# Shaping a minibinder for a bacterial flavin reductase

The target is a bacterial flavin reductase.

Target sequence: MANNYMSAITQGVYVIGAEDGNGGKNLMTAAWVTQVSSRPNQVLAAVSAGHYTASLLEENPFFTLSVLGEGQEDVAKICGFKSGRNTDKTQLTACSCKWRELPEIEGAAAVLYCEVKKVIKEGDHVLFIGEVLSGETGGKKPLIYDAKYYFG

Starting binder: MSIIDQVIELVEELSEKYKDSDIHFDYILDKDTLFVFIATEPIDPGAGYVEDIKEKFKLDFSDDEEKKKKVLEFLKKYL

Every structure and binding outcome here is a computer prediction, with nothing measured at the bench.

## The first strand and the central loop

A colleague thinks L to I at position 29 plus D to Y at position 44 weakens binding. Does it?

Prediction: Yes, greatly. In the starting binder, L29 lies against the target's A2 and N4, while D44 touches the target's W32 and hydrogen-bonds to its H125. The variant has no reliable pose, and either swap could be responsible.

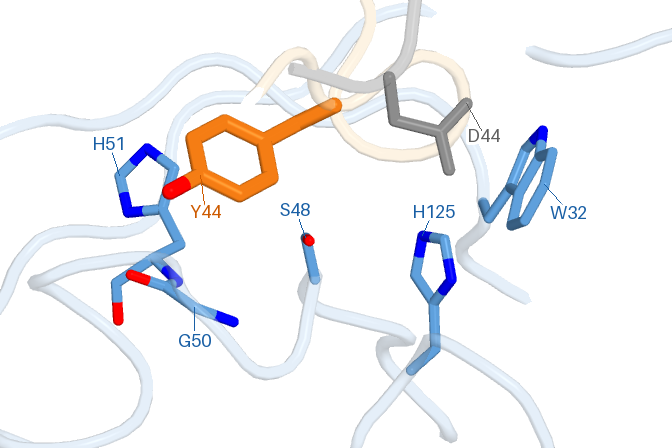
D to Y at position 44 near the target's W32 and H125, with the old side chain gray, the new one orange and target residues blue. These views use one predicted model apiece and draw its polar contacts as dashes; some don't hold up in repeat predictions, and the text doesn't count them.

What should we expect from A to V at position 47?

Prediction: Much weaker binding. The binder's A47 rests on the target's W32 and shares a backbone hydrogen bond with its A31. Valine leaves the placement uncertain, perhaps because a branched side chain crowds this close approach.

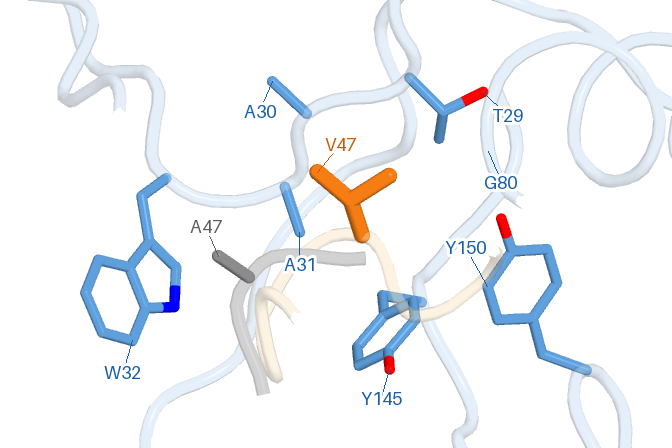
A to V at position 47, laid onto the earlier pose near the target's A31 and W32.

Does L to H at position 29 make the binder stickier?

Prediction: No, far less sticky. No convincing complex emerges. A polar ring may be a poor substitute for leucine against the target's A2 and N4.

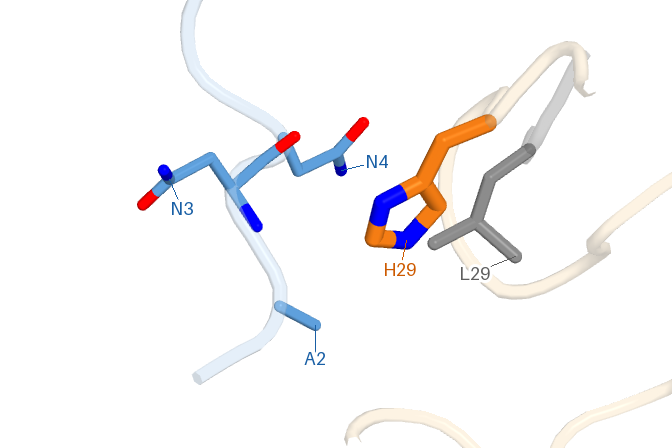
L to H at position 29 beside the target's A2, N3 and N4.

Is binding tighter or looser with L to I at position 29 and A to S at position 47?

Prediction: Much looser. The swaps alter residues that meet the target's N4 and W32, respectively. With no dependable pose, the contacts cannot say which matters.

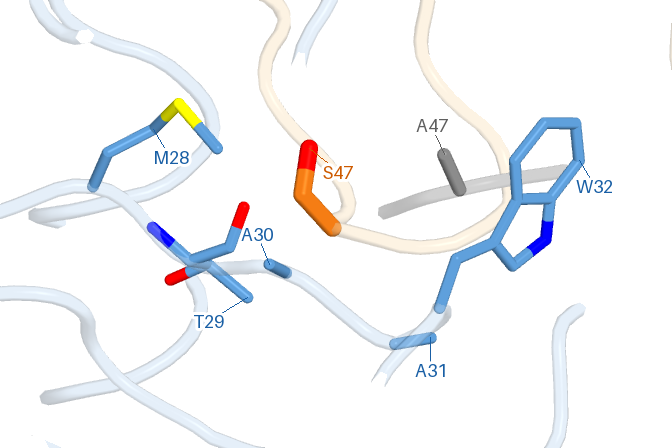
A to S at position 47, laid onto the earlier pose near the target's A30, A31 and W32.

Does V to D at position 50 weaken binding?

Prediction: Yes, sharply. The binder's V50 touches the target's F151 and makes a backbone hydrogen bond to its G80. Aspartate yields no clear pose, plausibly because burying a charge beside an aromatic ring is costly.

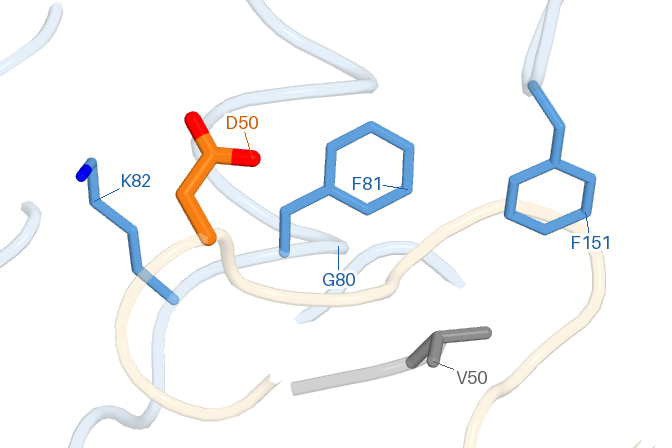
V to D at position 50, laid onto the earlier pose near the target's G80 and F151.

## Around the target's W32 and C-terminal end

Is G to A at position 46 with K to Q at position 56 an upgrade?

Prediction: No, a downgrade. The binder's A46 trades glycine's hydrogen bond to the target's W32 for one to its A31, and leans on W32 and H125. The binder's Q56 still bonds to the target's F151 backbone. Elsewhere, the binder's D44 leaves W32 and its Y49 loses a bond to H125, which may outweigh the new packing.

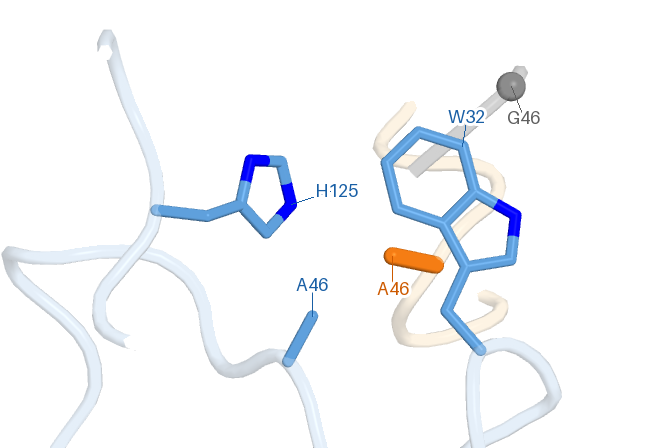
G to A at position 46 near the target's W32 and H125, with the old binder laid onto the new pose.

Is my colleague right that D to Q at position 30 plus G to W at position 46 binds more poorly?

Prediction: No, binding is comparable. The binder's Q30 removes a negative charge near the target's D146, and its W46 reaches the target's M6, S7 and W32. However, the binder's D44 loses touch with W32, so gains and losses may cancel.

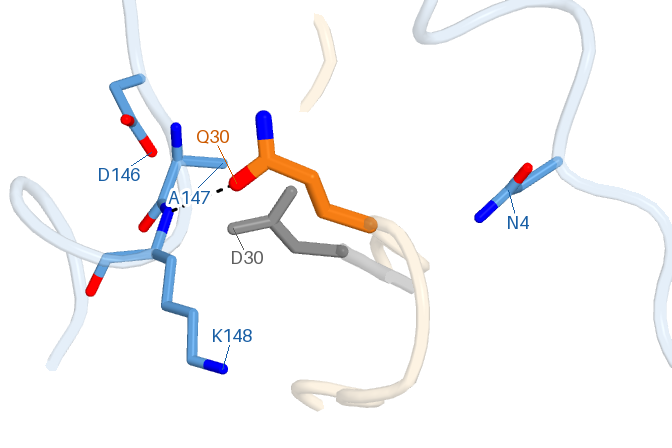
D to Q at position 30 near the target's D146, A147 and K148.

## The binder's scaffold

What would A to G at position 39 and K to Q at position 69 do?

Prediction: Weaken binding severely, with no settled pose. Neither binder residue touches the target consistently, so contacts offer no explanation. Glycine might destabilize the second strand, but the swaps are only tried together.

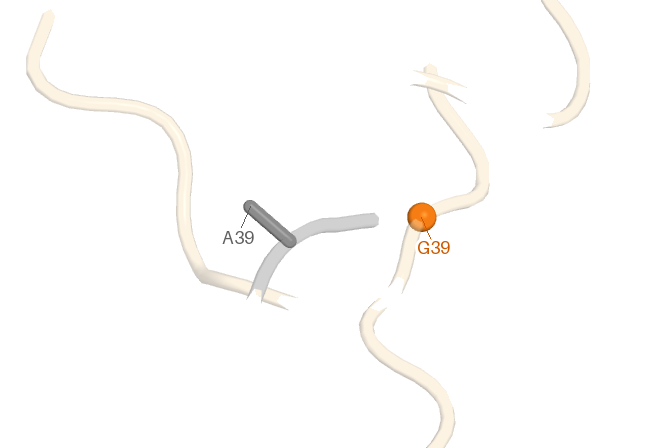
A to G at position 39, with no target residue close enough to draw.

## The target's H51 region and the neighbouring strands

Do D to T at position 30 and Y to E at position 49 make the binder stickier?

Prediction: Yes, far stickier. The binder's Y49 sits against the target's M28, S48 and H51. In a shifted pose, E49 instead hydrogen-bonds to the target's N26 and T53 and the backbones of Y52, T53 and G84, and forms a salt bridge with K89. Backbone amides and a lysine are natural partners for a carboxylate.

The binder's T30 sheds the negative charge near the target's D146 and packs against its A147 and K148. Both swaps enter the running best, though this variant cannot divide the credit.

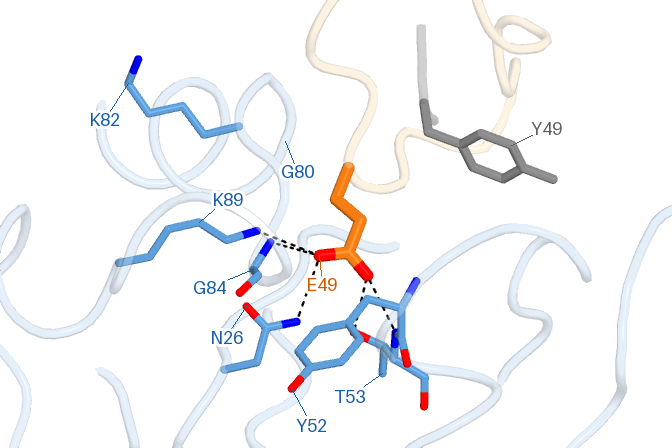
Y to E at position 49 near the target's N26, T53 and K89, with the old binder laid onto the new pose.

Do D to E at position 5 and E to F at position 49 tighten or loosen binding?

Prediction: They loosen it greatly. The binder's E5 keeps aspartate's bonds to the target's M1 and A2. The pose shifts, and F49 moves among the target's F81, Y145 and Y150. Losing glutamate's polar network is the likelier cause.

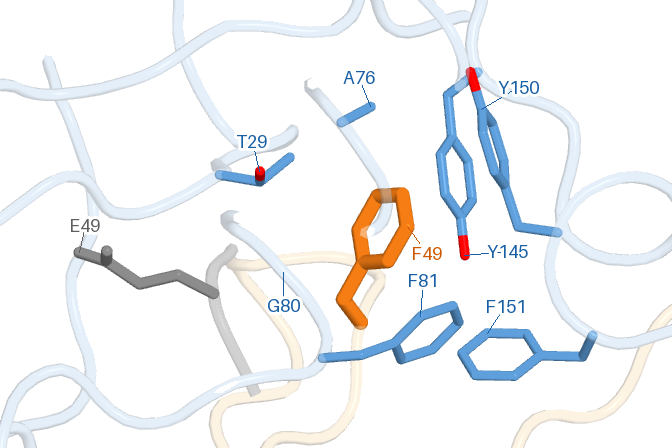
E to F at position 49 near the target's F81, Y145 and Y150, with the old binder laid onto the new pose.

Does I to V at position 28 weaken binding?

Prediction: No, it strengthens it. Both side chains touch the target's F151, but the binder's P42 now reaches the target's G50 and H51, and its D44 meets the target's S48. The smaller strand residue may let the loop settle closer. V28 joins T30 and E49 in the running best.

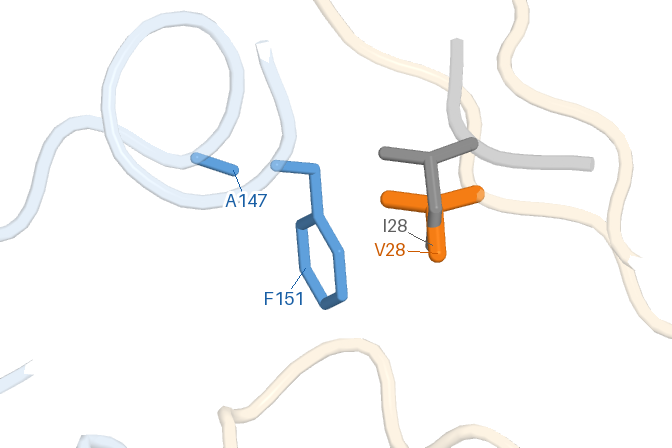
I to V at position 28 beside the target's A147 and F151.

Is E to H at position 49 an upgrade?

Prediction: No, a steep downgrade. Histidine touches the target's F81 and makes a backbone bond to its G80, but gives up the salt bridge and glutamate's hydrogen bonds. Polarity alone seems insufficient.

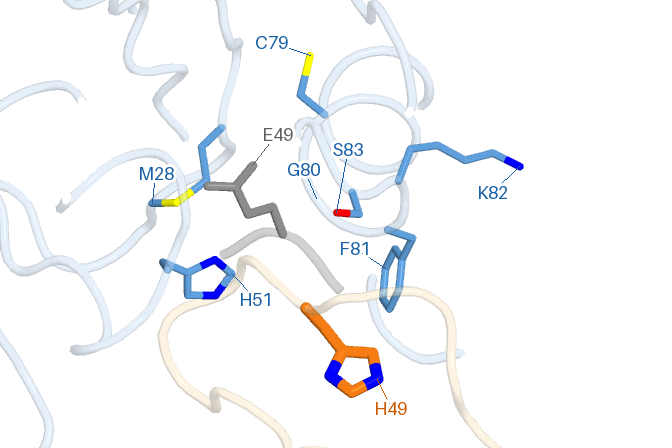
E to H at position 49 near the target's H51, G80 and F81.

## The central loop and its supports

My colleague expects poorer binding from F to Y at position 35 with A to G at position 47. Is that fair?

Prediction: Yes, binding is far poorer. The binder's Y35 keeps contact with the target's F151 and G152 but loses K148. In the running best, A47 nestles against the target's T29, A30 and Y150, which glycine only grazes. Either loss could contribute.

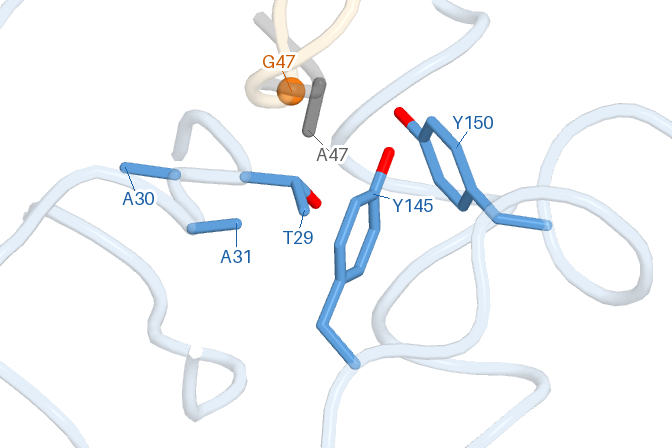
A to G at position 47 near the target's T29, A30 and Y150.

What follows from S to L at position 2 and G to F at position 46?

Prediction: Much weaker binding, with no trustworthy pose. The binder's S2 only brushes the target's M1, while G46 makes a backbone bond to the target's A31. Tryptophan was tolerated at 46 in an earlier pose, so bulk alone is an incomplete explanation.

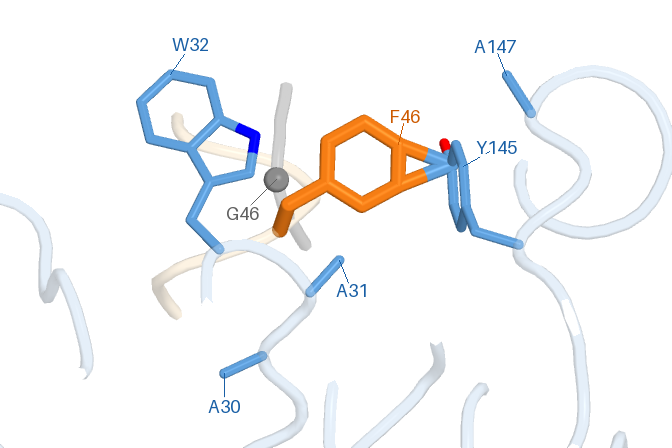
G to F at position 46 near the target's A31 and W32.

Do L to A at position 29 and A to S at position 47 add stickiness?

Prediction: No, they remove a great deal, and the pose is unresolved. Alanine offers less surface to the target's A2 and N4, while serine adds a hydroxyl where a methyl fits against its Y150. Both could hurt.

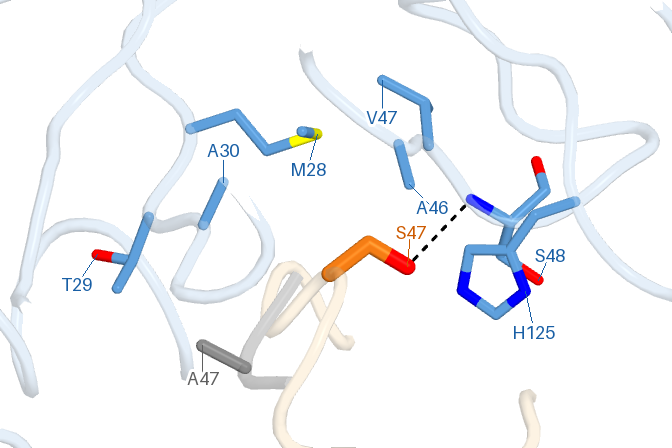
A to S at position 47 near the target's M28, T29 and A30.

## The loop beside the target's M28 and H51

Is the variant with E to Q at position 49 and E to D at position 51 tighter or looser?

Prediction: Far looser. The binder's Q49 merely touches the target's M28. Its D51 bonds to the target's H51 instead of S83 and N86. Glutamine has glutamate's shape, so charge may be what position 49 needs, though the second swap clouds this.

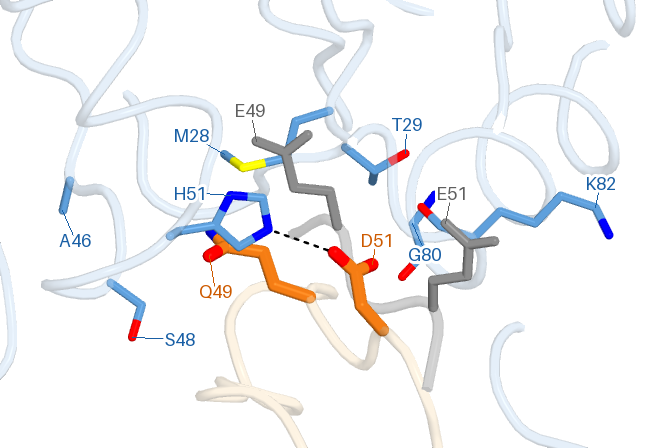
E to Q at position 49 and E to D at position 51 near the target's M28, H51 and K82, with the old binder laid onto the new pose.

Does E to Y at position 49 weaken binding?

Prediction: Yes, substantially. The pose shifts and tyrosine resumes its bonds to the target's S48 and H125, abandoning the network around K89. The binder's T30 and V28 remain, so this lone reversal points to glutamate as a major contributor.

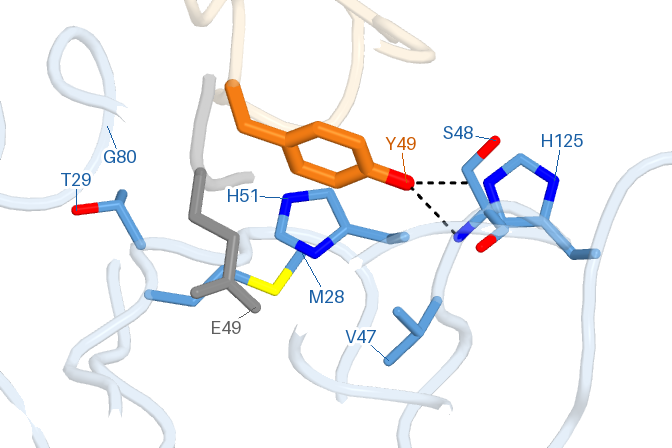
E to Y at position 49 near the target's M28, S48 and H125, with the old binder laid onto the new pose.

## What this target wants

The best design carries V28, T30 and E49. It is predicted to bind far better than the start, with a confidently modelled interface.

Final binder: MSIIDQVIELVEELSEKYKDSDIHFDYVLTKDTLFVFIATEPIDPGAGEVEDIKEKFKLDFSDDEEKKKKVLEFLKKYL

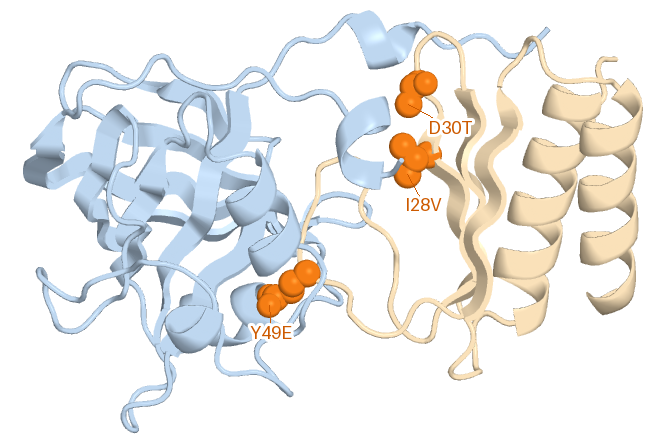
The final complex, with the target pale blue, the binder pale orange and the changed side chains as orange spheres.

Above all, the predictions favor glutamate at binder position 49, facing the target's N26, T53 and K89. Variants with aromatic residues or glutamine there fare much worse. They also favor a compact central loop, with alanine at 47 and valine at 50. Glycine remains at 46, where the evidence is mixed.

Outside that loop, the predictions favor valine at binder position 28, joining the binder's F35 and F37 against the target's F151, and leucine at 29 against the target's A2 and N4. Neutral threonine suits position 30 near the target's D146, although its own benefit is never isolated. They argue against branching at 47, a negative charge at 50, histidine at 29, and assuming that residues away from the interface can be swapped freely.